Designing a minibinder against a Nodulation S family protein

How can a small protein grip a surface whose nonpolar groups are mostly short and lie among charged ones? This site on a Nodulation S family protein from Actinomycetes offers threonine, valine, alanine and leucine along a helix, with arginines and a glutamate close by and prolines in the adjoining loops. A binder must cover the nonpolar atoms while leaving the polar groups either paired or in water.

Target sequence: MSTPAGYFDRMYAGAPDPWRLGERWYEQRKYALTVASLPRRRYRSAFEPGCSVGALTAQLAGRCDRLLATDRVASAVRAASDATRDHPHVDVRELVVPDEWPQATFDLIVLSELLYYFDDRTLREVLTRTVATLEPGGTLVTVHWNHPVPEHRLTGTQLAPLLTSVPGLDTLLDVRDPDFTLHVLTRQHPDGRTTPSPAAAEGLV

Starting binder, 69 residues: SDFMTEEEKKTAIKYGIVLLKNGASIKEVIDFLAWALEDSDDPEAVEEMLKKLKSMNSEEAIKYLKKFV

Folding the sequences together gives this model.
């Protein structure tokens, strides 16, 4: 079983936020960096698979006109729905990715603490769907723990070269914290034009 | 595991069609499919597909790729 559903069920059975994602300064800082790293002030349609209890989801809500957040664990979905109840544009659903990938396109996709659960084949399937459903000029942000965990197949450090090998994505930002690796990538335009940096978009360069 | 299933190959090709419908160039779709179909059990068929795509416009490429899904 490449990603054991039973593992997640047991963790949430013991506590509503078993990793204490809403309490730890480490998590709060990582989420703030994730949100600040986004090059556009506002996104029309965002997707966050593996949202857990919705701690990052709640912080993304102010940057999105619509946000689809999903998790395979029903109790996590309930917790994330509660955490975002004041944000009616946030839709939290129970989905198993990649198999149940939304039939929509997005201008922001957030892959936070997710990819290291997948075997090599499933990881390619997730990245395939990510690139294909990210609109031209759209943003992909990835954030992953750098240290070995028995349930993780890869670290954030090991994921980095795999992410940069995906065709159709340009790296905007590469953040190497001791404890996590964060990338911001932009979906290439078919006509070859580049997406302007935030400063360029405002005419400062 | 080692080789893609037939369903996995069809899914990769379906997303190649999604890319075309969303405005991707033929070059982008070729690069995407070369990457997405890397573990095909018939790499020669993949290379033949990619060669044929090089001479097509988007509308032709969509029709062609639909034969594989």
């Amino acid at each position: 079983m490449s990603t054991p559903a039973g593992y997640f069920d047991r963790m949430y059975a013991g506590a509503p936020d078993p990793w204490r994602l809403g309490e730890r300064w480490y998590e709060q800082r990582k989420y703030a960096l994730t949100v600040a790293s986004l090059p556009r002030r506002r996104y029309r349609s965002a997707f966050e698979p593996g949202c857990s209890v919705g701690a990052l989801t709640a912080q993304l809500a102010g940057r999105c006109d619509r946000l689809l957040a999903t998790d395979r664990v029903a109790s996590a979905v309930r917790a994330a729905s509660d955490a975002t109840r004041d944000h009616p544009h946030v839709d939290v659903r129970e989905l198993v990715v990649p198999d149940e990938w939304p039939q929509a396109t997005f201008d922001l996709i957030v892959l936070s603490e997710l990819l290291y659960y997948f075997d090599d084949r499933t990881l390619r399937e997730v990245l395939t769907r990510t690139v294909a459903t990210l609109e031209p000029g759209g943003t992909l942000v990835t954030v992953h723990w750098n240290h070995p965990v028995p349930e993780h197949r890869l670290t954030g450090t090991q994921l980095a070269p795999l992410l940069t090998s995906v065709p159709g994505l340009d790296t905007l930002l590469d953040v190497r914290d001791p404890d996590f690796t964060l990338h911001v990538l932009t979906r290439q335009h078919p006509d070859g034009r580049t997406t302007p940096s935030p400063a360029a978009a405002e005419g400062l360069v | 595991s080692d080789f893609m299933t037939e369903e996995e190959k069809k899914t990769a090709i379906k997303y190649g069609i999604v890319l075309l419908k969303n405005g991707a160039s033929i070059k982008e779709v070729i690069d995407f499919l070369a990457w997405a179909l890397e573990d095909s059990d018939d790499p020669e068929a993949v290379e033949e597909m990619l060669k044929k795509l090089k001479s097509m416009n988007s509308e032709e490429a969509i029709k062609y790729l639909k034969k594989f899904v």

All structures and outcomes here express a computational view of the interface, and none is a laboratory measurement. At the start, the binder's first helix pairs Glu8 with target Arg121 and sets Tyr15 and Leu19 against target Ala132. Its second helix brings Phe32 and Trp35 onto target Thr128. Each trial mutates the running best, initially this design, and is judged against it.

Trial 1 is p.Leu19Val + p.Asp31Gln. Binder Leu19 rests on target Ala132, while Asp31, in the second helix, grazes target Pro167. The predicted verdict on this variant is detrimental. Val19 still meets Ala132 and Gln31 stays at the margin, but binder Tyr15 loses target Thr128 as binder Phe32 gains target Val131. The shorter valine may alter how the helices sit, although this trial cannot separate the two mutations.

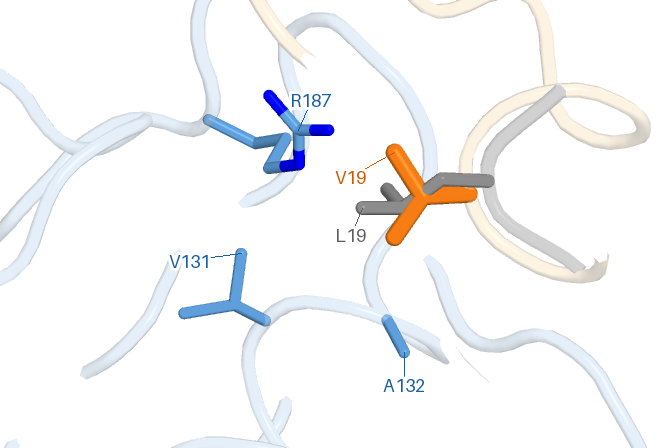
The p.Leu19Val site, with the old side chain in gray, the new one in orange, and target Val131, Ala132 and Arg187 in blue. Throughout, dashed lines are the polar contacts of just the one model drawn; the text counts only contacts that most of the models share.

Trial 2, p.Phe32Tyr, adds a hydroxyl to the second-helix ring that lies against target Thr128. Carrying it, the design is predicted to be a far weaker binder than the running best. No reliable placement on the target emerges. One possible reason is that the hydroxyl enters a snug nonpolar space without finding a hydrogen-bond partner.

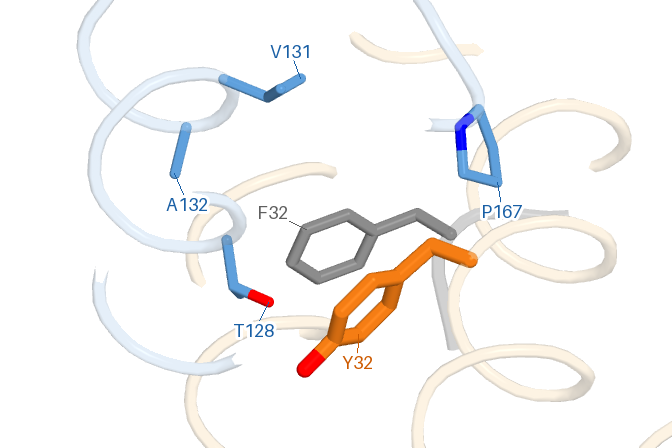
The p.Phe32Tyr site beside target Thr128, Val131, Ala132 and Pro167.

Trial 3, p.Leu19Ala, trims the first-helix leucine on target Ala132 to a methyl group. The mutation is likely a setback, according to the prediction. The docking is too uncertain to assign contacts. Since alanine suits helices well, lost nonpolar contact is a more plausible cause than a damaged helix.

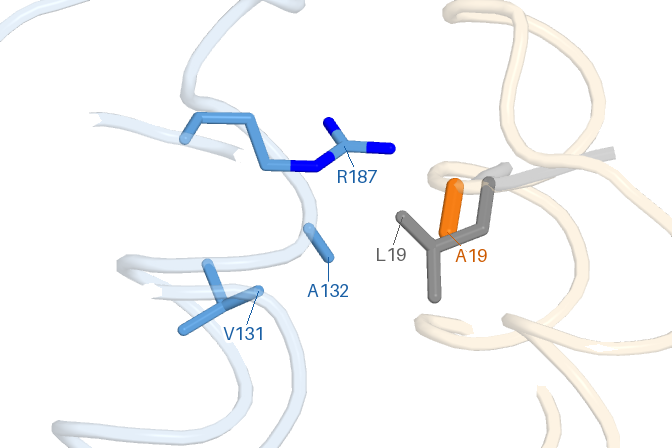
The p.Leu19Ala site with target Val131, Ala132 and Arg187.

Trial 4 makes p.Leu19Val alone, again replacing the leucine that meets target Ala132. The binder is predicted to underperform the running best by a wide margin, and its position on the target is unresolved. Valine is thus unfavorable without the Gln31 that accompanied it earlier. It also fares worse than the smaller alanine, which suggests that branching at the beta carbon, awkward in a helix, adds to the cost of a shorter reach.

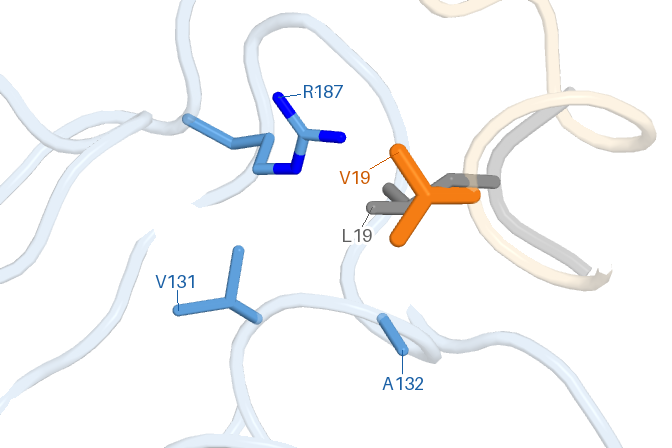
The p.Leu19Val site facing target Val131, Ala132 and Arg187.

Trial 5, p.Ala24Pro, changes the loop between the first two binder helices, where alanine brushes target Arg187 and Pro190. The computed verdict is strongly detrimental. There is no dependable complex to inspect, but proline restricts the backbone and removes an amide hydrogen, either of which could distort this turn.

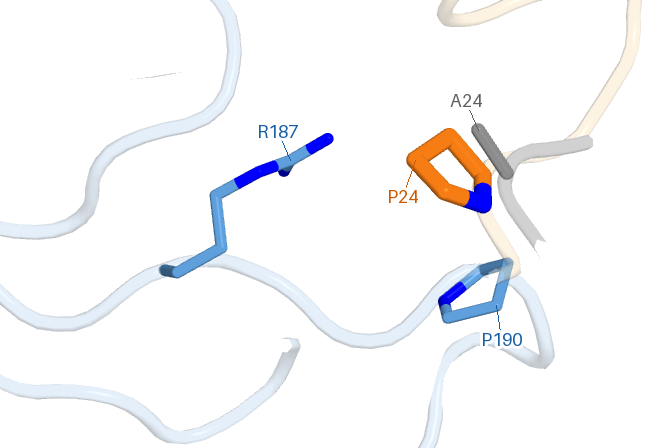
The p.Ala24Pro site near target Arg187 and Pro190.

Trial 6, p.Glu8Lys, reverses a charge in the first helix. Binder Glu8 lies against target Arg121 and forms a salt bridge with it, but also sits near the like-charged target Glu125. With lysine, the design is expected to bind far more weakly than the running best. It finds no convincing docked arrangement. Replacing attraction to Arg121 with repulsion presumably outweighs anything gained near Glu125.

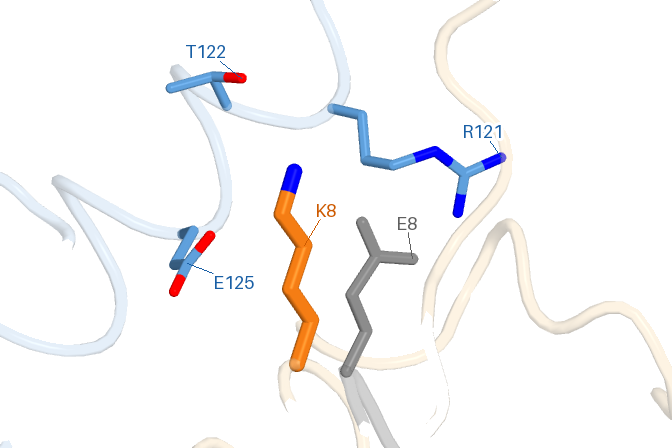
The p.Glu8Lys site with target Arg121, Thr122 and Glu125.

Trial 7 is p.Ser25Glu + p.Glu28Asp. Binder Ser25, in the loop, skims target Pro190, and Glu28, in the second helix, leans on the same ring. The pair is likely a large setback in predicted binding. The new contacts cannot be read with confidence. Aspartate offers less aliphatic surface to the proline, and the added glutamate may crowd negative charge into the turn, so either could be responsible.

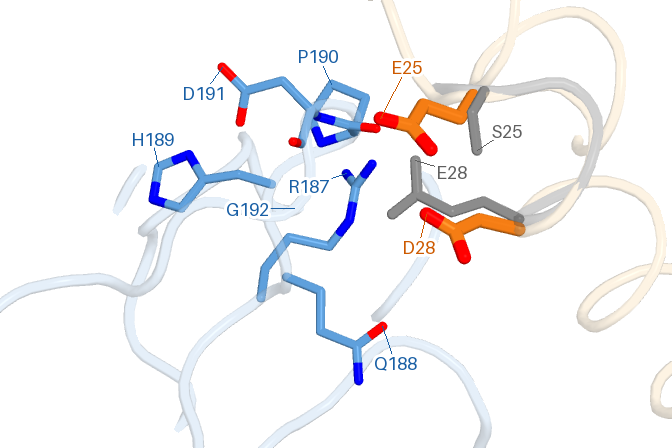
The p.Ser25Glu + p.Glu28Asp variant laid onto the earlier design's pose, with target Arg187, Gln188, His189 and Pro190 among the residues drawn.

Trial 8, p.Ala24Ser, adds a hydroxyl to the loop alanine at the edge of target Arg187 and Pro190. As modelled, the binder falls far short of the running best and has no well-defined position on the target. Taken with the proline result, this hints that the turn has little room for anything larger than a methyl group. The starting design remains the running best.

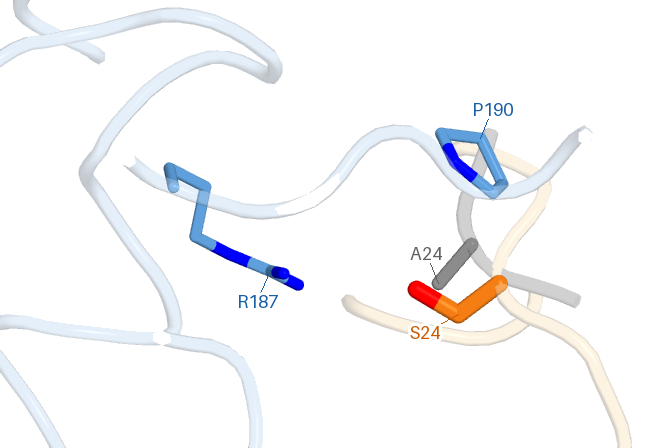
The p.Ala24Ser site near target Arg187 and Pro190.

Trial 9, p.Val18Ile, lengthens a first-helix side chain that only just reaches target Ala132. The predicted verdict is beneficial. Ile18 now sits against Ala132, and its extra carbon probably closes a gap. Both residues are beta-branched, so the exchange should cost the helix little. The mutation is carried forward.

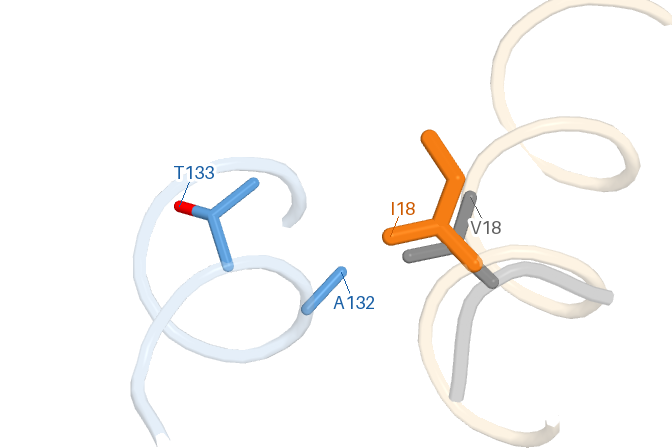
The p.Val18Ile site beside target Ala132 and Thr133.

Trial 10 is p.Thr11Ile + p.Glu28Gln. In the running best, first-helix Thr11 grazes target Arg129, while binder Glu28 forms a salt bridge with target Arg187 and rests on target Pro190. Carrying both mutations, the design is predicted to be a far stronger binder than the running best. Ile11 remains peripheral, whereas Gln28 exchanges the old contacts for a hydrogen bond to the backbone of target His189. Binder Asn22 gains hydrogen bonds with target Leu134 and Arg187, and binder Leu19 reaches target Val131. An amide can donate a hydrogen bond where a carboxylate cannot, which may help seat this end of the binder, but a contribution from Ile11 cannot be excluded. Both mutations are kept.

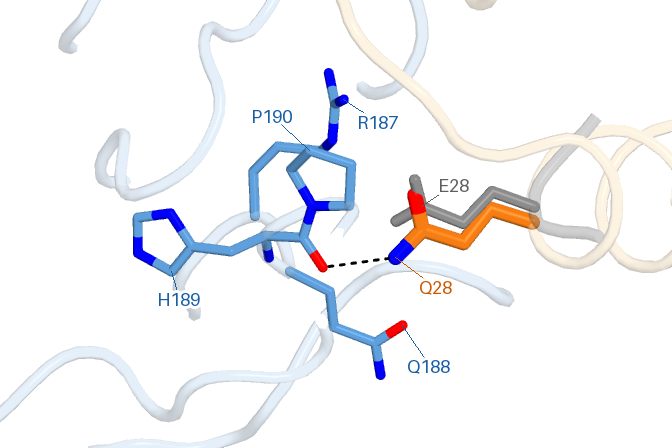
The p.Glu28Gln site with target Arg187, Gln188, His189 and Pro190.

Trial 11, p.Ala24Gly, removes the loop methyl group that lies near target Arg187 and Pro190. By the prediction, this is likely an improvement. Gly24 keeps only a faint contact with Arg187. Elsewhere, binder Phe32 gains target Ala132 and binder Glu38 gains target Arg124, while binder Leu19 loses target Val131. Glycine is small and permits backbone angles that are difficult for alanine, serine and proline, so a more relaxed turn would fit all the results here. Gly24 joins the running best.

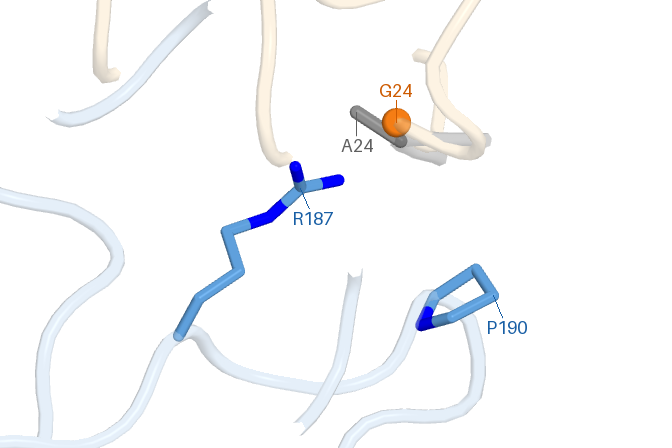
The p.Ala24Gly site near target Arg187 and Pro190.

Trial 12, p.Phe3Trp + p.Gly23Ala, alters two binder loops. Phe3 makes a backbone hydrogen bond to target Arg121, and Gly23 lightly contacts target Pro136, Arg187 and Pro190. The binder is predicted to perform about like the running best. Trp3 holds no consistent contact, while Ala23 settles against Pro136 and makes a backbone hydrogen bond to Arg187. A gain may offset a loss, or neither may matter much. The pair is not kept.

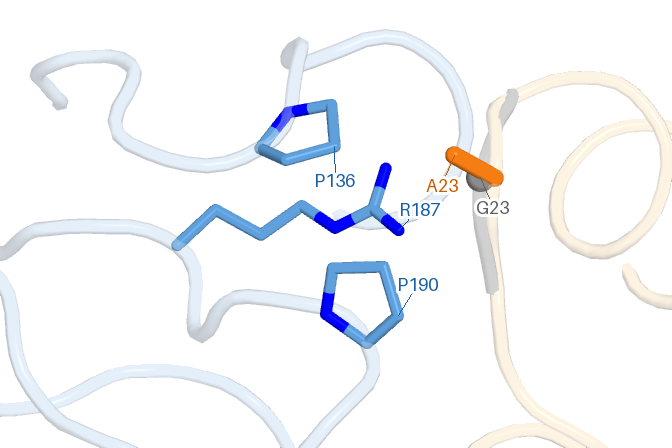
The p.Gly23Ala site with target Pro136, Arg187 and Pro190.

Trial 13, p.Asp31Tyr + p.Trp35Tyr, changes the second helix. Binder Asp31 skims target Pro167, while Trp35 spreads over target Arg124, Leu127, Thr128, Val166 and Pro167 and makes a backbone hydrogen bond to Arg124. The computed verdict is essentially inconsequential. Tyr35 gives up Leu127, Val166 and the hydrogen bond, but Tyr31 lies on Pro167 and binder Gly23 gains a backbone hydrogen bond to target Arg187. Two smaller rings may together substitute for one large one. The running best is unchanged.

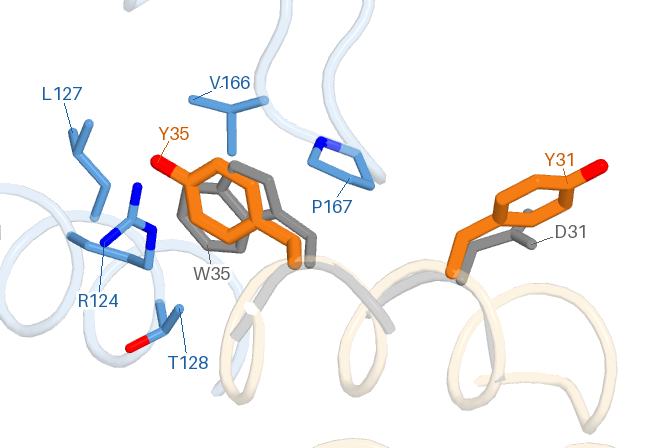
The p.Asp31Tyr + p.Trp35Tyr sites with target Arg124, Leu127, Thr128, Val166 and Pro167.

Trial 14 is p.Tyr15Trp + p.Gln28Asp. Binder Tyr15 covers target Arg129 and Ala132, and binder Gln28 bonds to the backbone of target His189. With these mutations, the design is expected to be a far weaker binder than the running best. Trp15 adds target Trp101, Gln103 and Thr133, and Asp28 forms a salt bridge with target Arg187. However, binder Ile18 moves from Ala132 to Gln103, and binder Asn22 loses its hydrogen bonds to target Leu134 and Arg187. The new contacts appear to displace more valuable ones, though neither mutation can be blamed alone. Both are discarded.

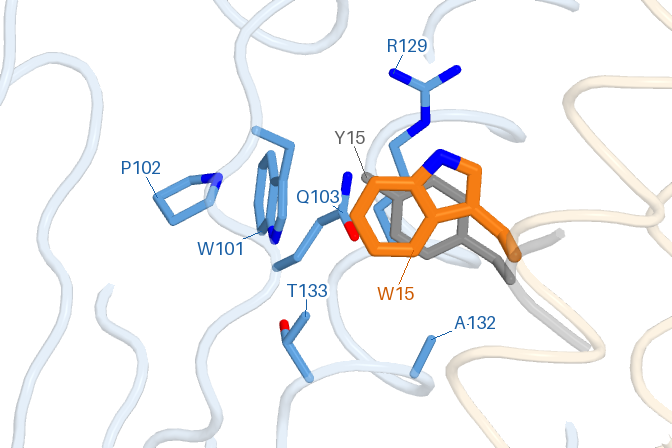
The p.Tyr15Trp site with target Trp101, Pro102, Gln103, Arg129, Ala132 and Thr133.

Trial 15, p.Leu19Ile, replaces the first-helix leucine on target Ala132 with its isomer. The prediction makes this a likely setback, and a large one. Ile19 retains Ala132, and binder Gln28 gains a hydrogen bond to the backbone of target Gln188. Yet binder Met4 leaves target Arg121, and binder Asn22 loses both its contact with target Thr105 and its bond to target Leu134. With size unchanged, the probable cause is beta branching that shifts the fit, consistent with the valine results. Leucine stays.

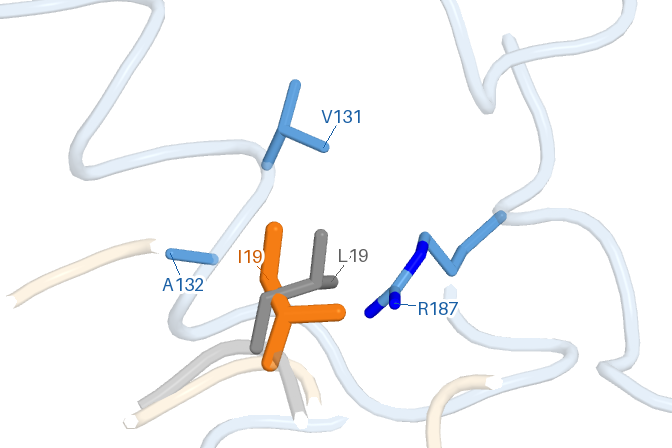
The p.Leu19Ile site with target Val131, Ala132 and Arg187.

The overall best is the design from trial 11, which carries p.Thr11Ile + p.Val18Ile + p.Ala24Gly + p.Glu28Gln. It is predicted to be far better than the start, and its interface is modelled with confidence.

Final sequence: SDFMTEEEKKIAIKYGIILLKNGGSIKQVIDFLAWALEDSDDPEAVEEMLKKLKSMNSEEAIKYLKKFV

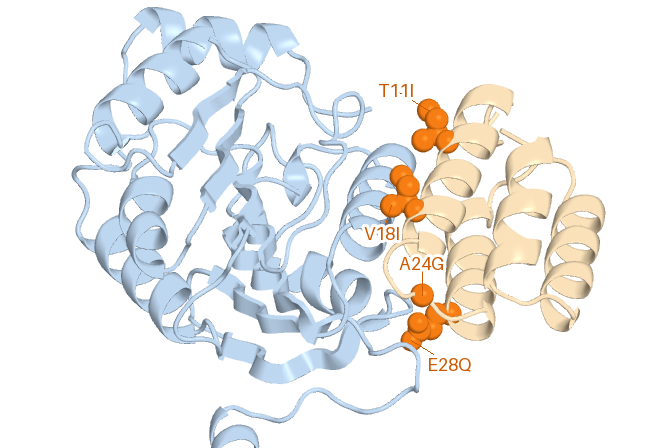
The whole final complex, with the target in pale blue, the binder in pale orange and the side chains that differ from the start as orange spheres.

The predictions favor a binder that surrounds target Ala132 with closely fitted nonpolar and aromatic side chains: Tyr15, Ile18, Leu19 and Phe32. Binder Trp35 extends this cover toward target Pro167, although tyrosines at 31 and 35 together do about as well. At one end, the acidic binder residues Glu8, Glu38 and Asp39 meet target Arg121 and Arg124. At the other, the favored design has glycine at 24 and the amides Asn22 and Gln28 bonding to target backbone, with the benefit of Gln28 seen only alongside Ile11.

The predictions disfavor a shorter or beta-branched residue at binder position 19, tyrosine at 32, lysine at 8, and proline or serine at 24. Aspartate at 28, glutamate at 25 and tryptophan at 15 are suspect too, but they appear only in paired mutations. On this target, an added contact seems most useful when it preserves the packing around Ala132 and the nearby hydrogen bonds to backbone.